Scientist: How does a small helical binder grip a site where greasy side chains lie among polar and charged ones? It has to cover the former without stranding the latter away from water. Our target is an ImmA/IrrE family metallo-endopeptidase from Scatolibacter rhodanostii, possibly a single domain of it.

Target sequence: MVELNTIFADMEAEKVSLFPYEVGEEKSVTLEMNNQYAIFLDTFRVKTVTETKWILAHELGHCATGCTHKVSSSLDLVEKHEYKANRWAIERYIPFEKLSVAIQEGYAEKWQLAEYFDMPESFIEKALNYYFVTKQRKLA

Starting 65-residue minibinder: SIAIKLEIASEILSYEEILSKLQLDFLKFMFKIIYKDIEESGEYEFYPTYDRLYKKYEERVKEAQ

Colleague: All structures and binding effects here are model predictions, with no experiment behind them. The binder meets the target mainly through its first two helices.

Scientist: Take Q23L+M30V+D37I. In the second helix, Gln23 hydrogen-bonds to target Asn5 and touches Phe8, Met30 rests on target Pro20 and Thr43, and Asp37 meets target Phe44.

Colleague: The modelled interface deteriorates sharply, leaving no reliable pose. Leucine cannot make the side-chain hydrogen bond, which may matter, but any of the substitutions could be responsible.

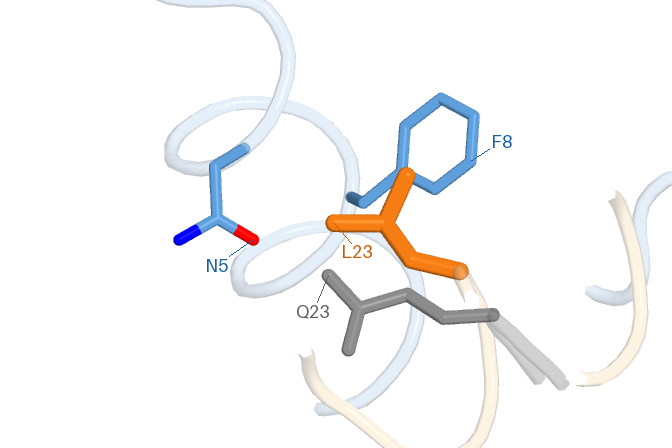
Q23L near target Asn5 and Phe8, with the old side chain gray, the new one orange and target residues blue. The close-ups each come from a single predicted structure, whose polar contacts are dashed; the text goes by what most predictions agree on, which may be fewer bonds.

Scientist: What about I8T+E11F+F29A? Ile8 contacts target Thr52, Glu11 lies by target Glu3, Leu4 and Asn5, and Phe29 covers target Phe19 and Pro20.

Colleague: It underperforms badly in silico, and its placement is uncertain. Shrinking two hydrophobic side chains may cost more than removing the repulsion from target Glu3 returns.

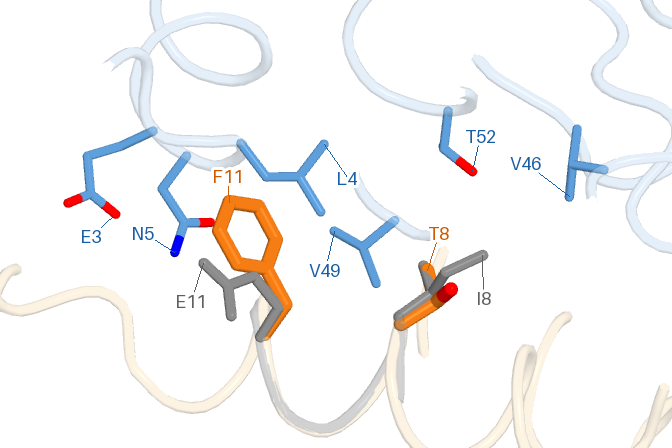
E11F and I8T overlaid on the earlier pose, near target Glu3, Leu4, Asn5 and Thr52.

Scientist: And Y15Q? Tyr15, in the loop between those helices, leans on target Asn5.

Colleague: That is predicted to be helpful, and it becomes the current lead. Gln15 only grazes Asn5. A flexible amide may suit this polar spot better than a ring, though the contacts don't establish that.

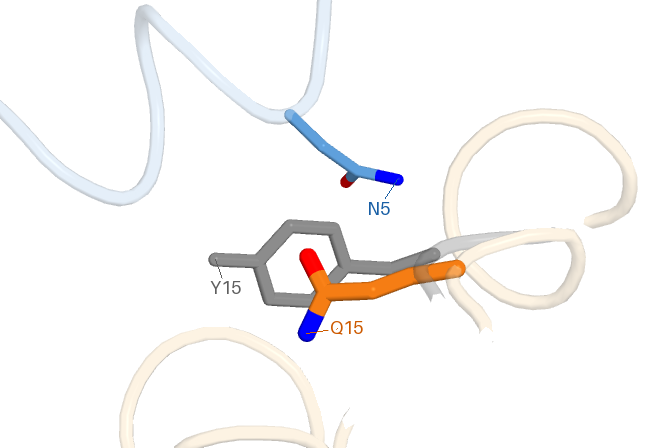
Y15Q beside target Asn5.

Scientist: How does I12V fare? Ile12, in the first helix, touches target Phe8 and has a backbone hydrogen bond to Asn5.

Colleague: It is inferior by the score. Val12 keeps both interactions, but binder Phe26 loses target Phe19 and binder Ile33 loses target Phe44. Removing one carbon may shift how the second helix sits in this background.

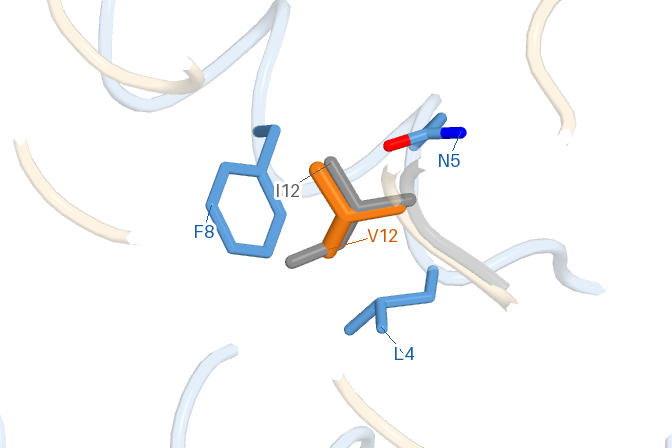
I12V with target Leu4, Asn5 and Phe8.

Scientist: Suppose it comes as I4L+I12V+F29L. Ile4, early in the first helix, lies against target Lys47 and Thr48, and Phe29 against target Phe19 and Pro20.

Colleague: This design also underperforms in silico. Binder Leu4 adds target Val46 and Val49, and Leu29 keeps the ring's partners. However, the losses seen with I12V recur, perhaps outweighing that reach.

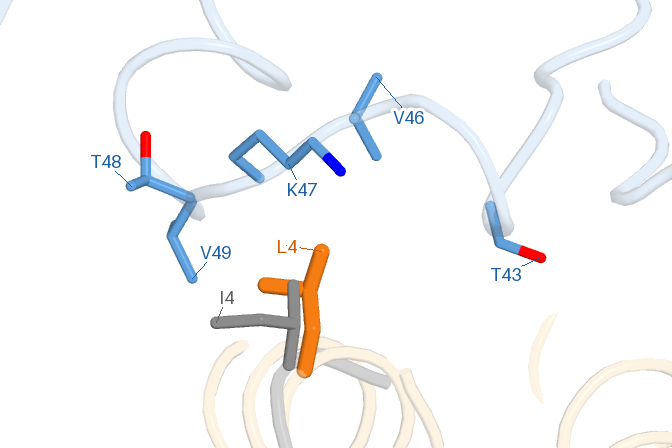
I4L among target Val46, Lys47, Thr48 and Val49.

Scientist: Consider E7W+E11Y+S20H. Glu7 touches target Val49, Glu11 meets target Leu4 and Asn5, and the loop's Ser20 hydrogen-bonds to target Glu12.

Colleague: The set is predicted to destabilize the complex severely, and no dependable pose emerges. Large rings might crowd the first helix, or the serine's bond might be missed.

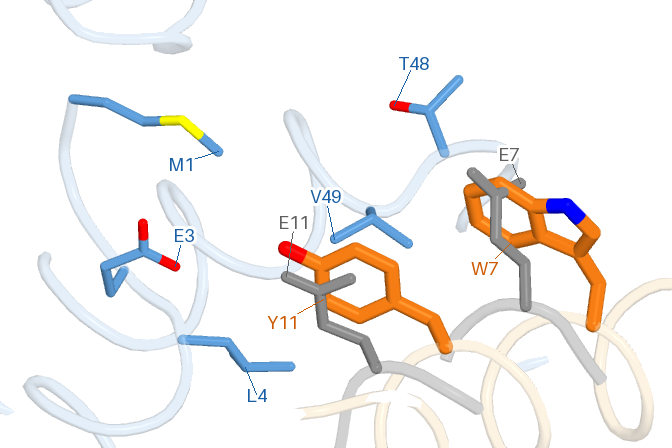
E11Y and E7W near target Glu3, Leu4 and Val49.

Scientist: What does I8L do alone, given Ile8's contact with target Thr52?

Colleague: It is predicted to be harmless, with no real gain, so the lead stands. Leu8 reaches target Val49 too, but an extra contact need not mean a better fit.

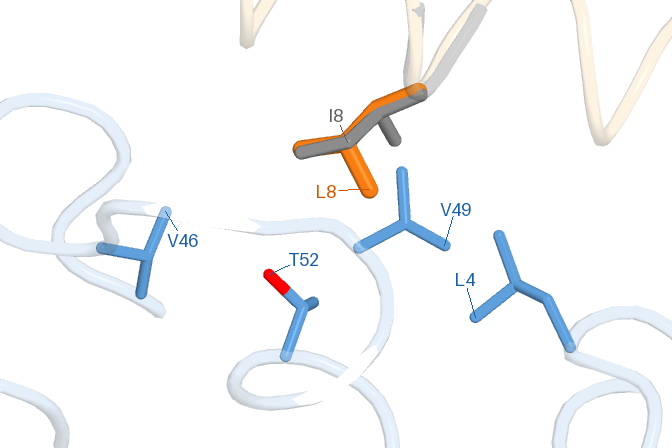
I8L near target Val49 and Thr52.

Scientist: How about K5Y+E11I+D37Y? Lys5 lies along target Thr43 and Phe44, Glu11 by target Leu4 and Asn5, and Asp37 by target Phe44.

Colleague: It is far inferior by the score. Tyr5 hydrogen-bonds to the backbone of target Thr43 and Phe44, Ile11 adds target Val49, and Tyr37 touches Phe44. Yet binder Ile12 loses its backbone bond to target Asn5, so the gains may pull the helix out of position.

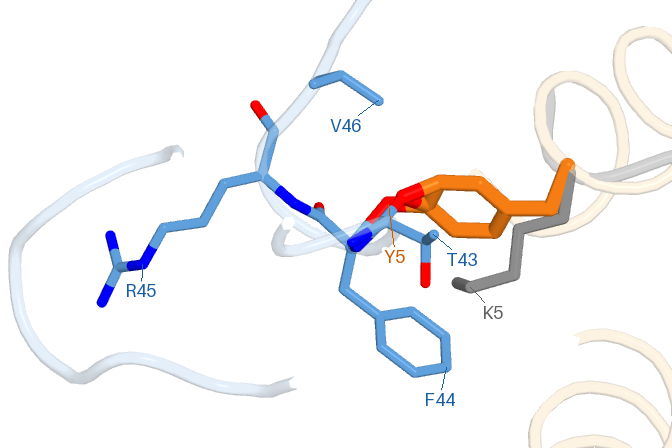
K5Y beside target Thr43 and Phe44.

Scientist: And E7A+I12E+S14I? Glu7 meets target Val49, Ile12 target Phe8 and Asn5, and Ser14 just brushes that asparagine.

Colleague: The modelled interface deteriorates greatly, with no trustworthy placement. A carboxylate pressed against target Phe8 is a plausible cause, since burying charge is costly, but it isn't tested alone.

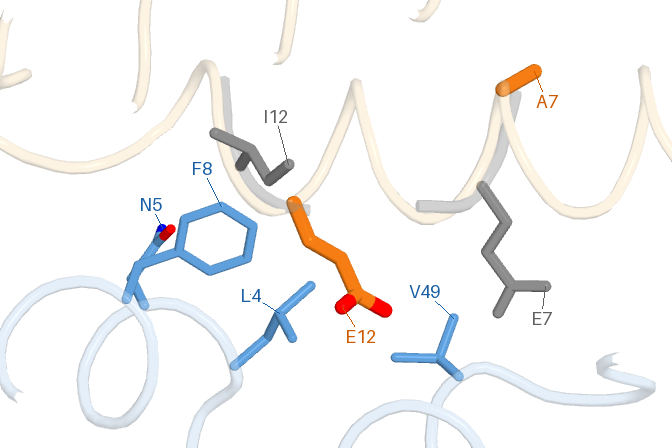
I12E and E7A overlaid on the earlier pose, near target Asn5, Phe8 and Val49.

Scientist: Take I4D+E11Q+L22K. Ile4 touches target Lys47 and Thr48, Glu11 target Leu4 and Asn5, and the second helix's Leu22 target Phe8, Met11, Glu12 and Ser17.

Colleague: These are predicted to be very harmful, and the binder finds no convincing pose. Although opposite charges lie nearby, the aspartate and lysine probably cannot replace hydrophobic packing.

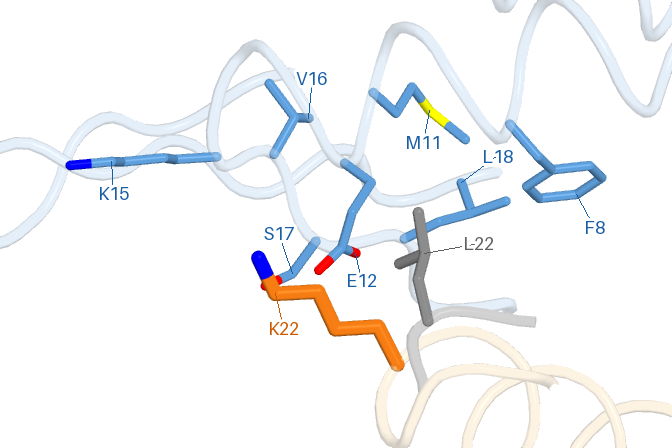
L22K among target Phe8, Met11, Glu12 and Ser17.

Scientist: What of I8L+I12V+F29L? The old residues touch target Thr52, Phe8 and Asn5, and Phe19 and Pro20, respectively.

Colleague: The combination outperforms the current lead in silico and replaces it. Leu8 adds target Val49, Val12 keeps its partners, and Leu29 retains only Pro20. Contacts with target Phe19 and Phe44 fall away, while target Glu22 gains a salt bridge to Lys5, a contact with Ile33 and a like-charged neighbor in Asp37. Since I8L alone is neutral and I12V alone unfavorable, the substitutions may cooperate to reseat the binder.

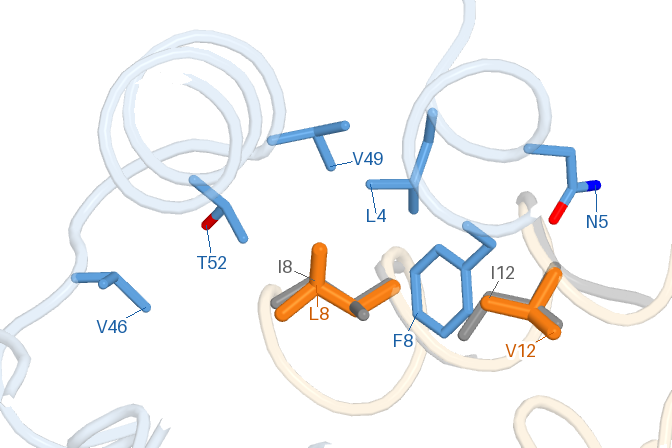
I8L and I12V near target Asn5, Phe8, Val49 and Thr52.

Scientist: From there, I33F? Ile33, in the second helix, rests on target Pro20 and Glu22.

Colleague: It underperforms in silico. Phe33 keeps both and adds target Tyr21, so the contacts leave the drop unexplained.

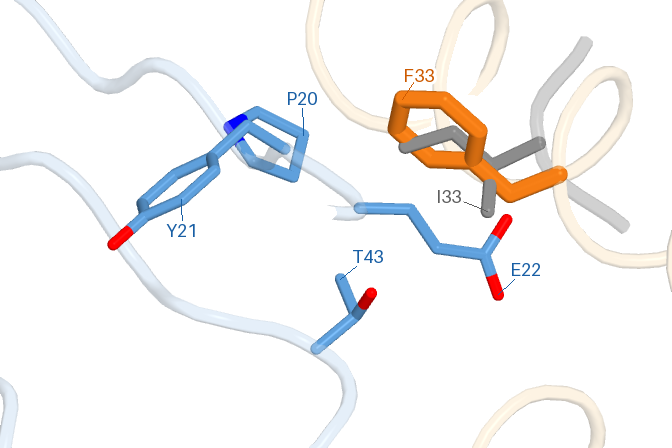
I33F near target Pro20, Tyr21 and Glu22.

Scientist: And L22F, where Leu22 nestles among target Phe8, Met11, Glu12, Ser17 and Leu18?

Colleague: That is predicted to destabilize the complex. The ring has the same partners, but neighboring Gln23 loses touch with target Phe8, suggesting crowding.

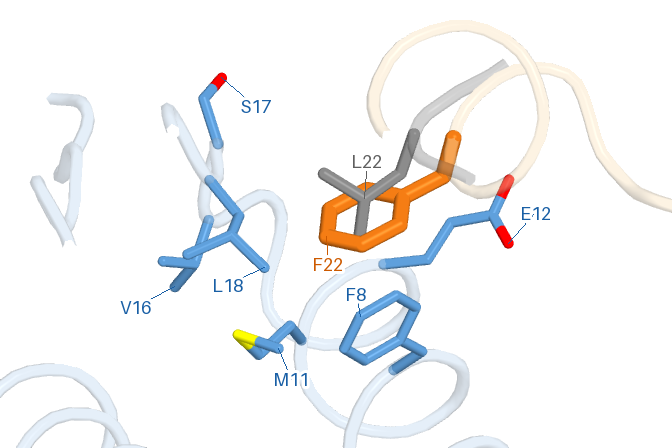
L22F among target Phe8, Met11, Glu12, Ser17 and Leu18.

Scientist: What happens with L29V? Leu29 sits on target Pro20.

Colleague: The modelled interface deteriorates. Val29 still touches the proline, but its shorter side chain may cover it less well, and valine is a poorer helix former.

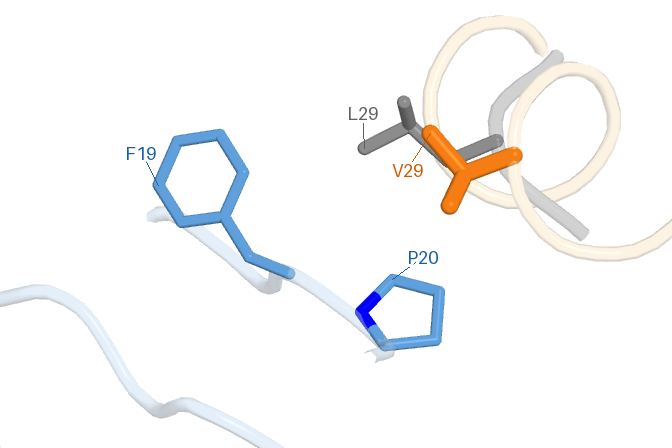
L29V near target Phe19 and Pro20.

Scientist: How about M30E? Met30 spans target Pro20 and Thr43.

Colleague: By the score it is far inferior. Glu30 loses Thr43, and the binder's interactions with target Glu22 vanish, including the Lys5 salt bridge. A negative charge probably fits poorly against proline and near that acid.

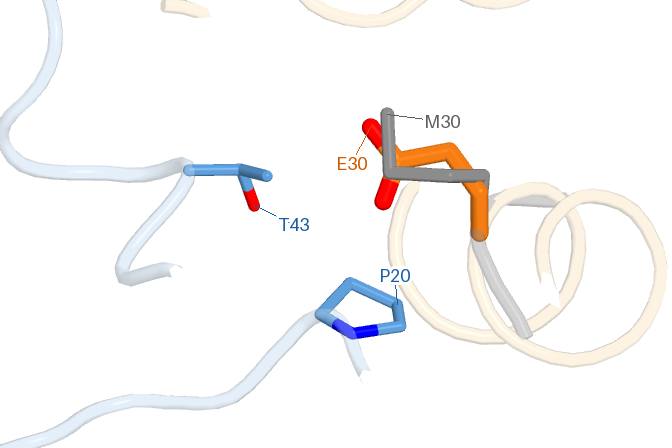
M30E with target Pro20 and Thr43.

Scientist: Consider I4L+I18P+D37E. Ile4 touches target Lys47 and Thr48, the loop's Ile18 has no lasting target contact, and Asp37 sits near target Glu22.

Colleague: This is predicted to stabilize the complex, and becomes the current lead. Binder Leu4 adds target Val46 and Val49, Pro18 stays clear of the target, and Glu37 grazes target Phe44. Lys5 and Ile33 leave target Glu22 for Phe44, and Lys5 hydrogen-bonds to the target's Thr43 backbone. Wider packing, less repulsion or a stiffer loop could each contribute.

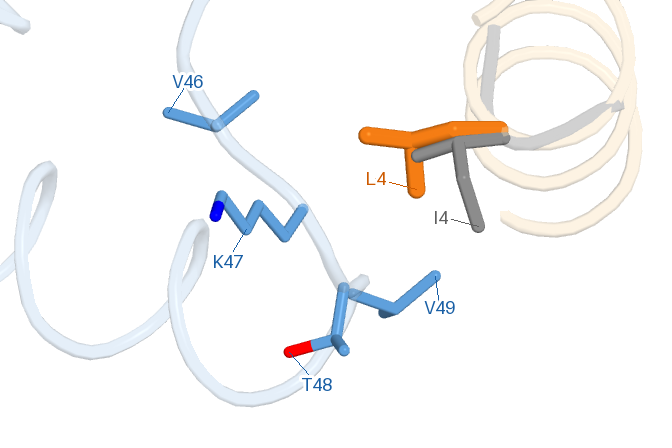
I4L against target Val46, Lys47, Thr48 and Val49.

Scientist: And K5Q+K21R+E37D? Lys5 holds target Thr43 and Phe44, while Lys21 skims target Glu12 and Glu37 skims Phe44.

Colleague: It is about level by the score, so the lead stays. Gln5 hydrogen-bonds to Thr43, and Arg21 and Asp37 remain peripheral. Gln5 and Ile33 lack contact with target Phe44, but new interactions, including a backbone bond from binder Ser1 to Phe44, may compensate.

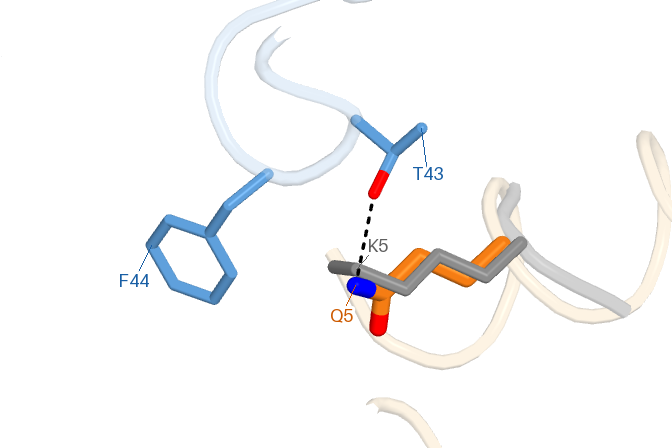
K5Q beside target Thr43 and Phe44.

Scientist: What about V12H+Q15Y+L22I? Val12 meets target Asn5 and Phe8, Gln15 grazes that asparagine, and Leu22 touches target Phe8 and Met11.

Colleague: It underperforms heavily in silico, with no credible pose. It restores the tyrosine that fared worse earlier and reshapes two side chains against target Phe8, though their separate effects are unknown.

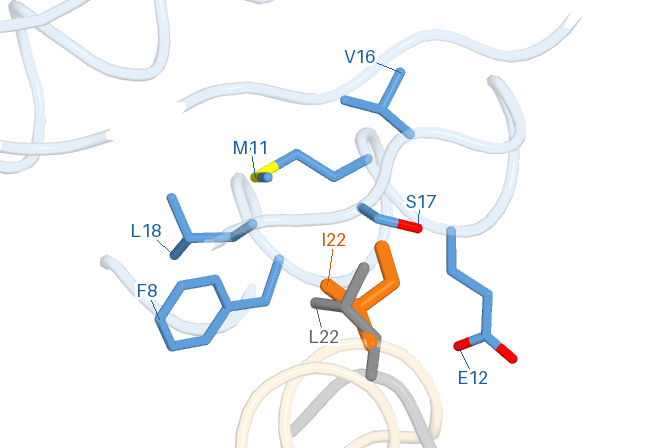
L22I near target Phe8, Met11 and Glu12.

Scientist: Which design comes out best overall?

Colleague: The one carrying I4L+I8L+I12V+Y15Q+I18P+F29L+D37E. It is far superior to the start by the score, and its interface is confidently predicted.

Its sequence: SIALKLELASEVLSQEEPLSKLQLDFLKLMFKIIYKEIEESGEYEFYPTYDRLYKKYEERVKEAQ

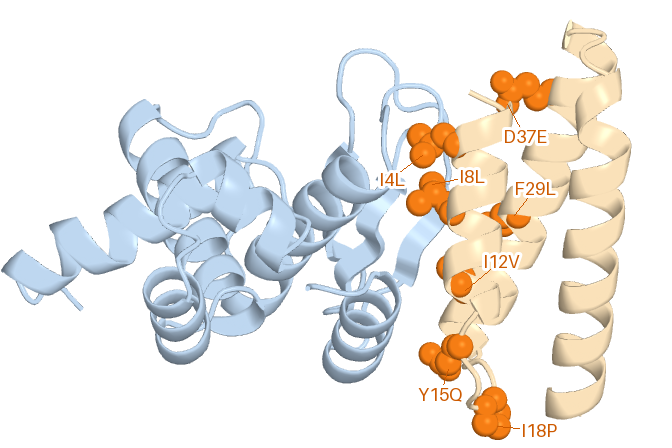
The final complex, with the target pale blue, the binder pale orange and side chains differing from the start as orange spheres.

Scientist: So what does this target want from a binder?

Colleague: The predictions favor mostly medium-sized hydrophobic side chains framed by hydrogen bonds. On the first helix, Leu4 and Leu8 cover the region around target Val49, and Val12 meets target Phe8, though valine succeeds only alongside other substitutions. On the second, Leu22 and the unvaried Phe26 also engage target Phe8, while Phe26, Leu29, Met30 and Ile33 surround target Pro20.

The best model keeps hydrogen bonds to target Asn5 from Gln23 and through backbone at binder positions 11 and 12, with Ser20 bonding to target Glu12 and Lys5 to target Thr43. Glutamine is preferred to tyrosine at binder position 15, and positions 5, 21 and 37 tolerate some polar alternatives.

The predictions argue against an acid at binder position 30, phenylalanine at 22 or 33, and valine at 29. Charges at 4, 12 or 22 and replacements of Glu11 also look risky, although that evidence comes only from combined substitutions.